# Designing a minibinder against an archaeal RidA family protein

The target is a RidA family protein from Archaea, possibly one domain of it: MEKQVIQIGGEKLYGPYSPGIKSYGIIWLSGQIAPESGDDTASQTKGALDKIDALLAAAGVDKNAVCFAQILLDDIEDFAAMNEVYGSWVEEMENKPARAAFEAGALPAKAKVEIVIQAIDSNCCE

The starting design is an 89-residue minibinder: SKEEELDRLIAEYKELEQALANPDLSREELIAIARELHRISRRLVKLAPRIRGRMREAAVMLMYAIRESERLIWAMMKAKGWKYSYNDL

Here is the predicted structure of the unmutated complex.
Amino acid sequence: MEKQVIQIGGEKLYGPYSPGIKSYGIIWLSGQIAPESGDDTASQTKGALDKIDALLAAAGVDKNAVCFAQILLDDIEDFAAMNEVYGSWVEEMENKPARAAFEAGALPAKAKVEIVIQAIDSNCCE
Amino acid sequence: SKEEELDRLIAEYKELEQALANPDLSREELIAIARELHRISRRLVKLAPRIRGRMREAAVMLMYAIRESERLIWAMMKAKGWKYSYNDL
Repeated sequence: MEKQVIQIGGEKLYGPYSPGIKSYGIIWLSGQIAPESGDDTASQTKGALDKIDALLAAAGVDKNAVCFAQILLDDIEDFAAMNEVYGSWVEEMENKPARAAFEAGALPAKAKVEIVIQAIDSNCCE
Repeated sequence: SKEEELDRLIAEYKELEQALANPDLSREELIAIARELHRISRRLVKLAPRIRGRMREAAVMLMYAIRESERLIWAMMKAKGWKYSYNDL
């Protein structure tokens, strides 16, 4: 299967990376941040997850396809605030993703949280 | 049909977008609009992967438009000095 770029149509995207890649049914999303969603970790977690939902939809899958979530925090003391929002996001999933969460030295645009997602489109193979 | 539901969600969003043009909205009115945007967004998350072709593109673009309206609400709250966070949704 060819490597396919996942992006939202009509969005102006440039830079040295793709918003997402799908290859052999494996979906790789660039890390998502949402500093514009609010000043607090809970609001930025919601914003990042909303961006992930849009990219998954563009890739033709829902969030049940997510296998791994890597959560990078500006401050580990924000873990509980992040986890409340993340917990709501995964609550309806049949099988919750594997996850890593840790404090990063710094995040782009002084974001409080960045979320990196890997997923699998199980419909890619017959 | 999924396409009919998407059309209804688009129409609902356009009404909310028009409401946001009112400069005299109260904090409570802005929260009410934000909650409706959130409801539409949650429905789109379930709907969009089940639609194909250009209609899926439209659904994804609506998800993006909702985020822009949510960003606007946050900016308006901040400019007015009104507290607003995820917990208000």

All structures and binding changes here are computed rather than measured, and reflect how a model judges each variant's interface.

The binder docks through helices 2 and 3 and its tail. On helix 2, Val45 rests on target Asp53, and Pro49 on target Ala57, Val61 and Asp62. On helix 3, Val60 covers target Ile8, Ala57 and Ala58, Met63 meets target Asp53 and Ala54, and Trp74 lies along the target's Ser37–Asp39 loop. Arg67 and Glu70 form salt bridges with target Glu36 and Lys46, respectively. In the tail, Tyr86 sits against target Ala42, Lys46 and Val85.

Each candidate is built from, and compared with, the parent sequence, meaning the best design so far. Residues belong to the binder unless marked as the target's.

1. Lys46Arg + Pro49Ala + Val60Glu is expected to reduce affinity sharply. The binder cannot be placed reliably, so its new contacts are unknown. One plausible cause is that Glu60 brings a charge to the nonpolar patch valine covered, though Pro49's packing and Lys46's salt bridge to target Glu92 are also at stake.

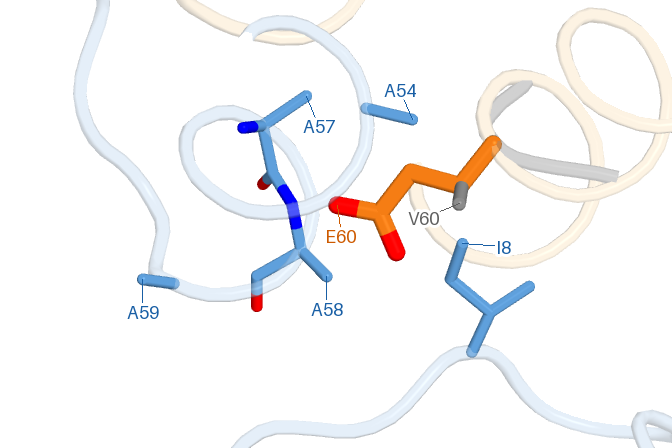
Val60Glu laid onto the earlier pose near target Ile8, Ala57 and Ala58, with the old side chain gray, the new orange and the target's residues blue. The close-ups each come from a single predicted structure, whose polar contacts are dashed; the text counts only contacts that most of the models share.

2. Ser41Phe + Met61Tyr + Trp74Tyr is expected to enhance affinity and becomes the parent sequence. Phe41 reaches target Asp50, where serine had no steady contact. Tyr61 only grazes target Ile8 and Gly9, whereas methionine leaned on the latter, and position 74 shifts to target Glu36. Phenylalanine's added surface may help, but no substitution is isolated.

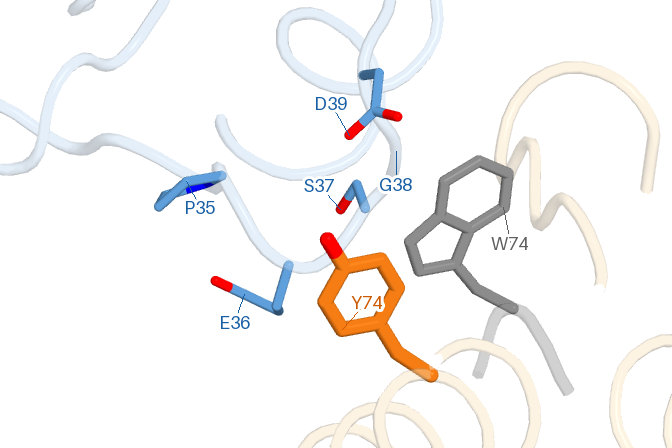
Trp74Tyr beside target Pro35 through Asp39.

3. With Tyr64Trp + Tyr84Leu, expected affinity falls. Trp64 keeps target Ile8 and adds target Gly10 and Glu11, but Leu84 leaves target Ser37, and Tyr86 loses its packing and backbone hydrogen bond to target Ser43. A looser tail may outweigh the larger ring's gains.

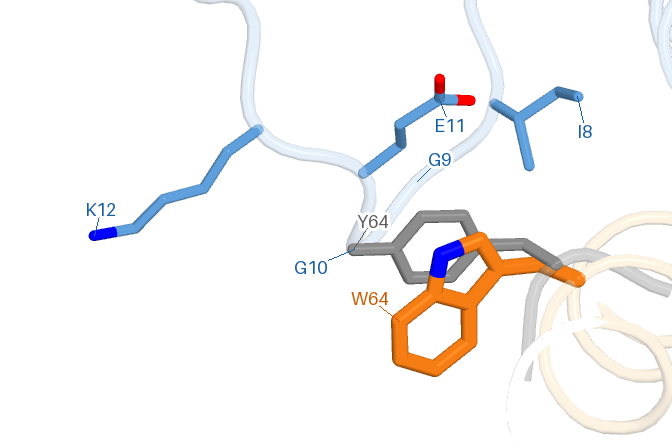
Tyr64Trp beside target Ile8 through Lys12.

4. Arg56Phe + Tyr74His is expected to reduce affinity greatly. In the parent sequence, Arg56 skims target Ala57 and Gly60, while Tyr74 rests on target Glu36. The candidate has no dependable pose, so contacts cannot explain the loss.

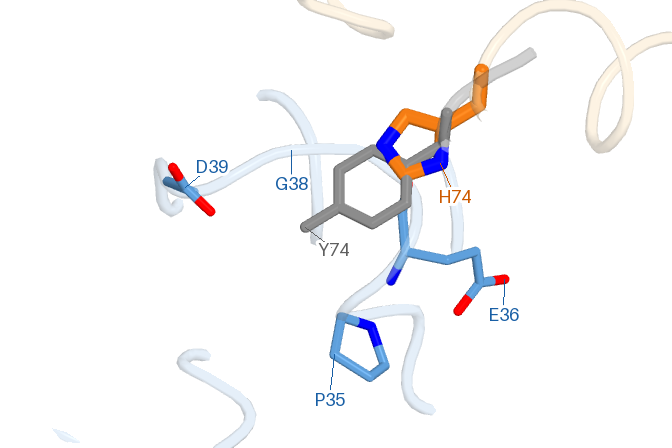
Tyr74His near target Glu36, Gly38 and Asp39.

5. Arg56Tyr + Val60Phe brings a large drop in expected affinity. Tyr56 gains a hydrogen bond to the backbone of target Ala58, and Phe60 keeps valine's partners. However, His38 leaves target Lys46, and Pro49 leaves target Val61 and Asp62, suggesting that the added bulk levers helix 2 away.

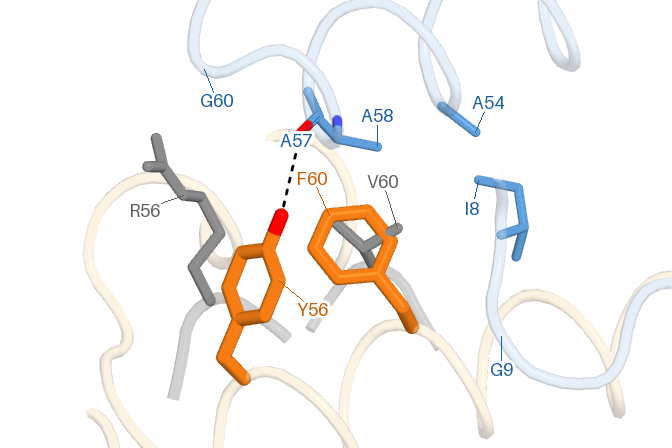
Val60Phe and Arg56Tyr near target Ile8, Ala57, Ala58 and Gly60.

6. Tyr61Phe + Tyr84Met is expected to reduce affinity markedly. Position 61 stays marginal, and Met84 gives up tyrosine's contact with target Ser37. Tyr86 exchanges its hold on target Ser43 for a hydrogen bond to target Ser88, while Pro49 loses target Ala57. As in candidate 3, replacing Tyr84 may unsettle the tail.

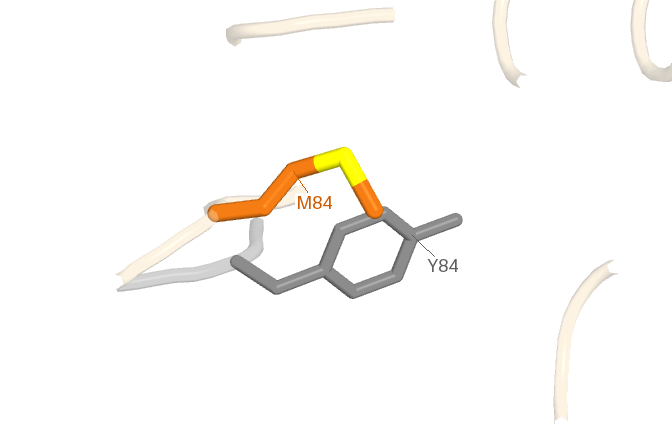
Tyr84Met, with the old binder laid onto the new pose and no target residue close enough to draw.

7. Lys46Phe + Arg71Asp is expected to enhance affinity, and both substitutions carry forward. Lys46 has no steady partner in the parent sequence, whereas Phe46 lies against target Asp62, Lys63 and Glu92. Asp71 hydrogen-bonds to target Ser37 and removes a positive charge near target Lys51. These gains may outweigh turning a salt bridge with target Glu36 into a like-charge pairing.

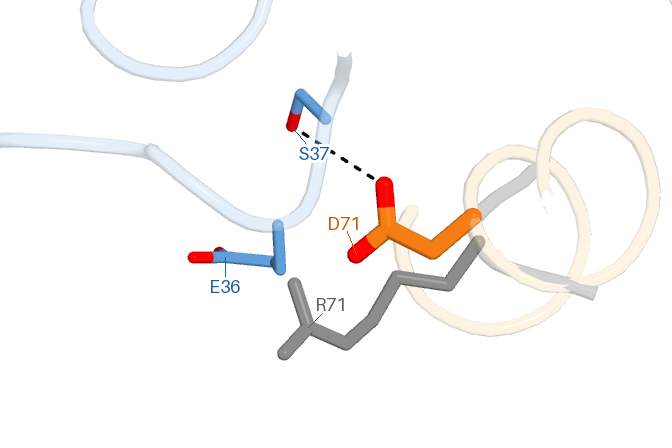
Arg71Asp near target Glu36 and Ser37, with the old binder laid onto the new pose.

8. Tyr61His + Arg67Ile raises expected affinity and gives the new parent sequence. Tyr61 had drifted out of contact, but His61 touches target Ile8 and hydrogen-bonds to its backbone. Ile67 gives up the salt bridge to target Glu36 yet stays against target Asp50 and Lys51, plausibly without arginine's repulsion of that lysine. Either substitution could supply the benefit, which comes although Phe46 loses target Asp62 and Lys63.

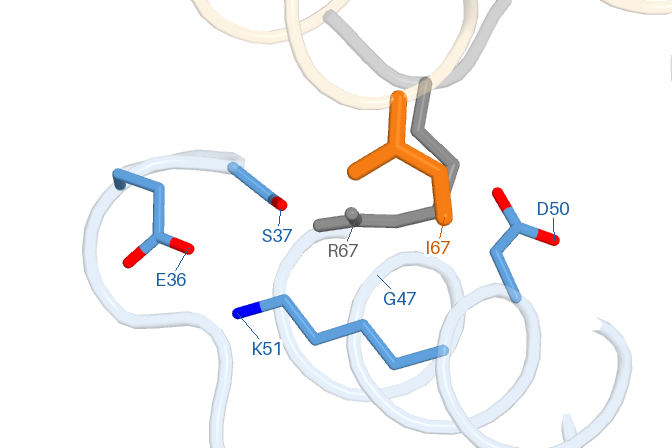
Arg67Ile near target Glu36, Asp50 and Lys51.

9. Arg56Gln + Tyr64Ile is expected to reduce affinity. Gln56 gains a hydrogen bond to the backbone of target Ala57. Ile64 retains target Ile8 but loses tyrosine's contact with target Glu11 and its hydrogen bond to the backbone of target Lys12, probably because isoleucine is shorter and lacks a hydroxyl.

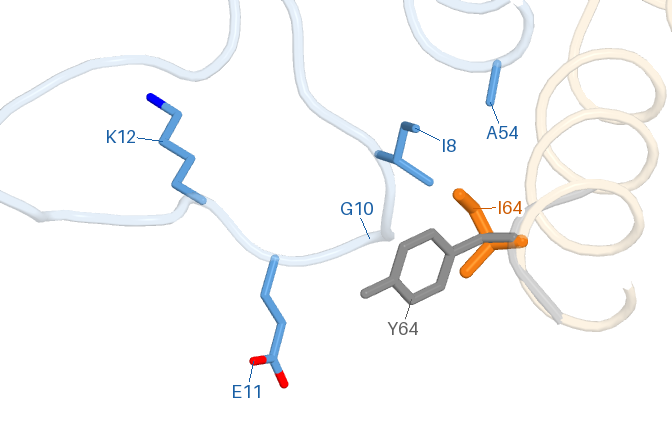
Tyr64Ile near target Ile8, Glu11 and Lys12.

10. For Asp71Ser + Tyr86Lys, expected affinity is lower. Ser71 still touches target Glu36 but drops the hydrogen bond to target Ser37. Lys86 keeps tyrosine's partners, though a flexible, positive chain may suit the surface beside target Lys46 less well than a ring.

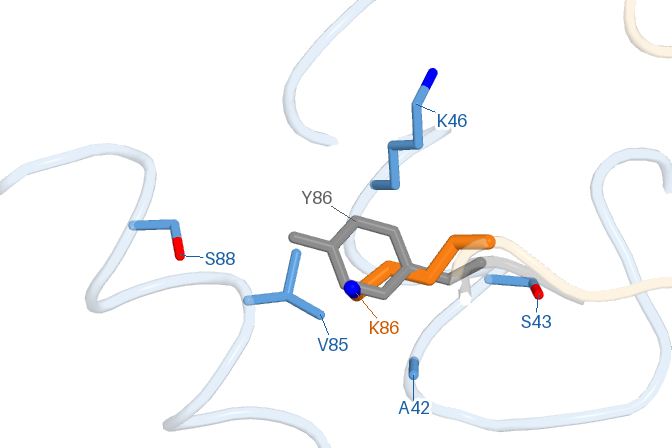
Tyr86Lys near target Ala42, Ser43, Lys46 and Val85.

11. Phe41Tyr + Glu70Gln is expected to leave affinity about unchanged, so the parent sequence stays. Tyr41 adds a hydrogen bond to the backbone of target Asp50 but loses target Asp53. Gln70 sheds both the salt bridge to target Lys46 and the like charge near target Asp50. These trades may cancel.

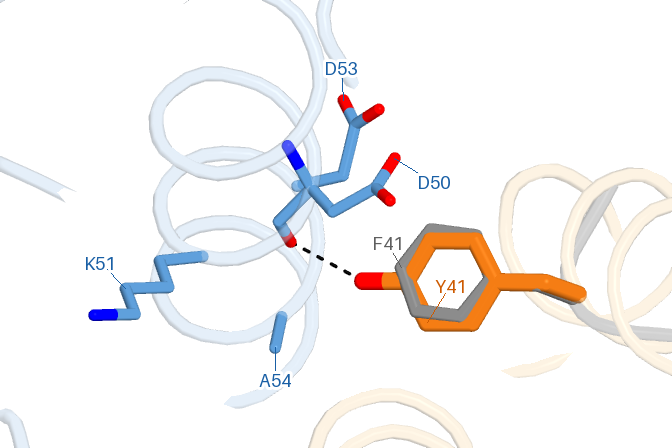
Phe41Tyr near target Asp50, Lys51, Asp53 and Ala54.

12. Ala48Tyr + Pro49Leu + Tyr74Asn is expected to reduce affinity steeply. Alanine only brushed target Ala57, but Tyr48 occupies Pro49's patch, while Leu49 loses target Ala57 and Arg50 its salt bridge to target Asp62. Asn74 bonds to the backbone of target Ser37, abandoning tyrosine's hydrogen bond to target Asp39, and Asp71's bond disappears. Crowding on helix 2 and poorer loop coverage may both contribute.

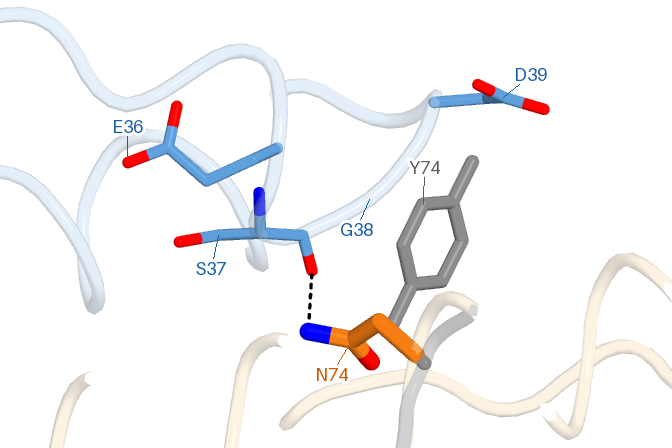
Tyr74Asn beside target Glu36 through Asp39.

13. Asp71Pro + Tyr74Phe lowers expected affinity. Both residues still touch the target, but neither side chain can make its predecessor's hydrogen bond, to target Ser37 and Asp39 respectively. Proline may also strain helix 3.

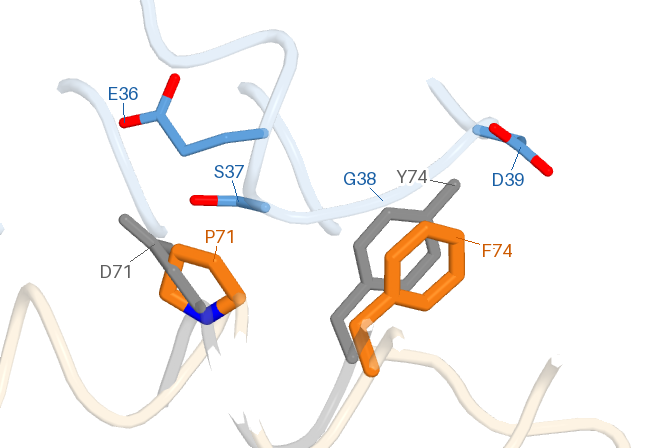
Tyr74Phe and Asp71Pro beside target Glu36 through Asp39.

14. Arg56Gln + Asp71Gly is expected to reduce affinity. Gln56 again bonds to the backbone of target Ala57, while Gly71 scarcely reaches target Glu36 and loses the hydrogen bond to target Ser37. Serine and proline also forfeit that bond, which suggests it matters, although each comes with another substitution.

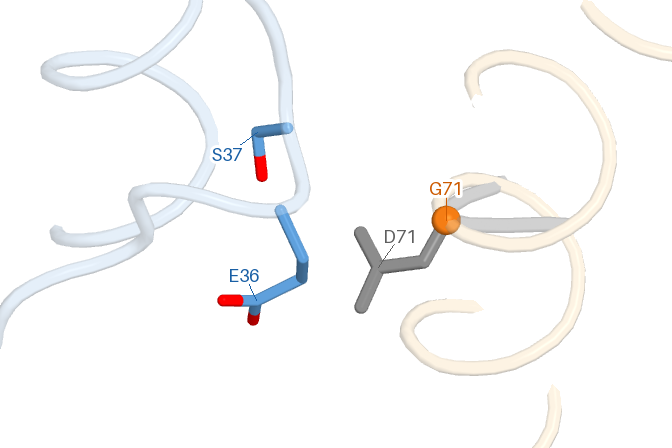
Asp71Gly near target Glu36 and Ser37.

15. With Met63Phe + Tyr86Lys, expected affinity falls a long way. Phe63 extends onto target Ala57, which Val60 loses, hinting at crowding. Lys86 now swings to target Ser37, leaving target Ala42, Ser43 and Val85, and Glu70's salt bridge to target Lys46 breaks.

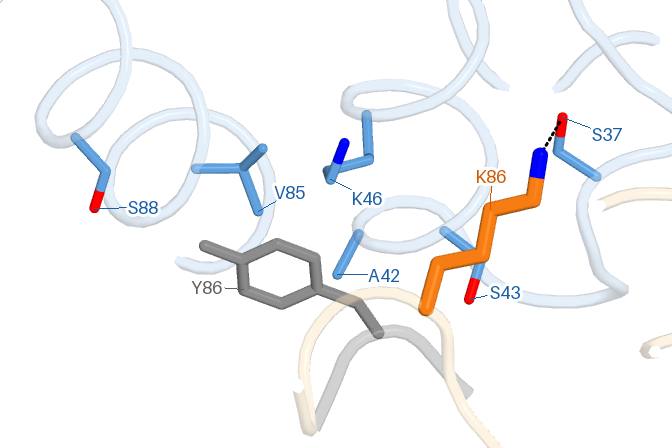
Tyr86Lys near target Ser37, Ala42, Lys46 and Val85.

16. Ala48Tyr + Tyr74Phe is expected to reduce affinity strongly. Tyr48 bonds to the backbone of target Val61, but Pro49 loses target Ala57 and Val61, and Arg50's salt bridge goes again. The ring appears to displace its neighbors. Phe74 covers the target loop without the hydrogen bond to target Asp39.

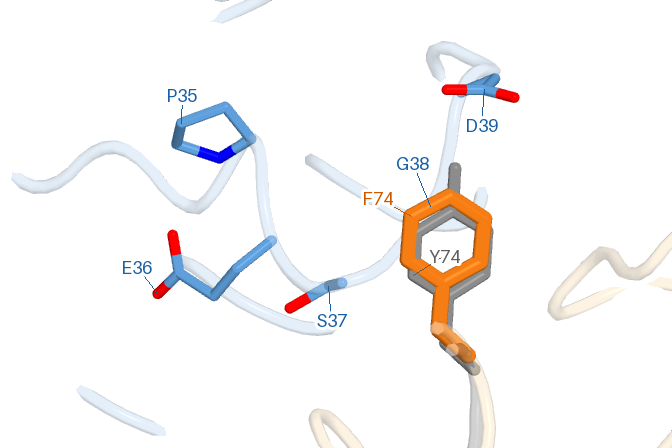
Tyr74Phe beside target Pro35 through Asp39.

17. Phe41Lys + Tyr74Asn gives much lower expected affinity. Lys41 forms a salt bridge with target Asp50, but loses target Asp53 and approaches the like-charged target Lys46. Asn74 again bonds to target Ser37 as Asp71 lets go, perhaps through competition. Tyr86 also loses its bond to target Ser43, and Leu89 leaves target Lys46.

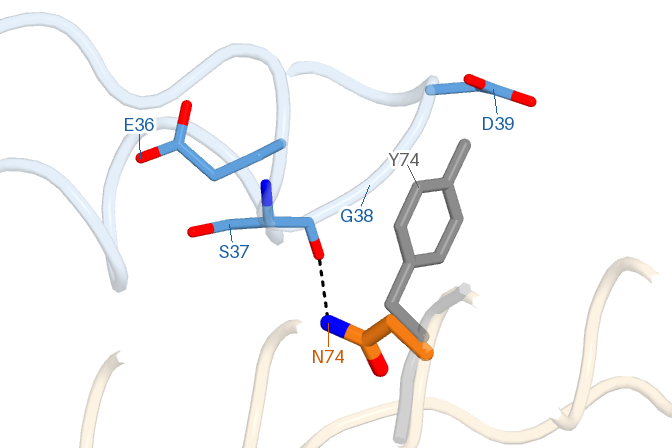
Tyr74Asn beside target Glu36 through Asp39.

18. Val45Tyr + Ile67Ala is expected to reduce affinity severely. No trustworthy pose emerges, so any explanation is tentative. Tyrosine may be too large for valine's place on target Asp53, and alanine too small to cover target Asp50 and Lys51.

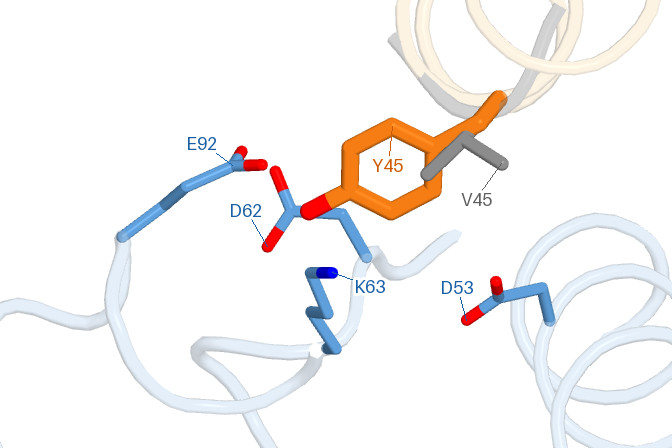
Val45Tyr near target Asp53, Asp62, Lys63 and Glu92.

Candidate 8 is the best design overall, with a confidently predicted interface and far higher expected affinity than the start. Relative to the start, it carries Ser41Phe + Lys46Phe + Met61His + Arg67Ile + Arg71Asp + Trp74Tyr.

Its sequence is: SKEEELDRLIAEYKELEQALANPDLSREELIAIARELHRIFRRLVFLAPRIRGRMREAAVHLMYAIIESEDLIYAMMKAKGWKYSYNDL

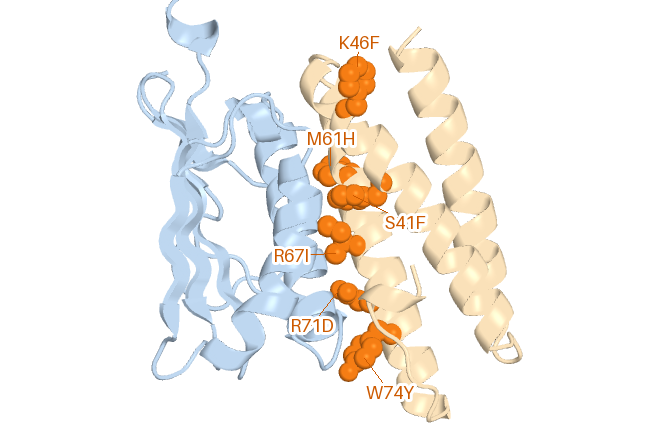
The whole final complex, with the target pale blue, the binder pale orange and side chains that differ from the start as orange spheres.

Because substitutions always come in groups, preferences at single positions remain inferences. Along the target helix from Asp50 to Ala58, the predictions favor uncharged packing: an aromatic ring at binder position 41 and moderately sized nonpolar residues in Val45, Pro49, Val60, Met63 and Ile67. At the flanking loops they favor hydrogen bonds, from His61 and Tyr64 to the backbone of target Ile8 and Lys12, and from Asp71 and Tyr74 to target Ser37 and Asp39. Arg50 and Lys78 add salt bridges to target Asp62 and Asp39, and the tail fares best with tyrosines at 84 and 86.

The predictions disfavor bulky rings at binder positions 45, 48, 56, 60 and 63, glutamate at 60, lysine at 41 or 86, and giving up the hydrogen bonds at 64, 71 and 74. A new contact tends not to help when it dislodges the contacts around it.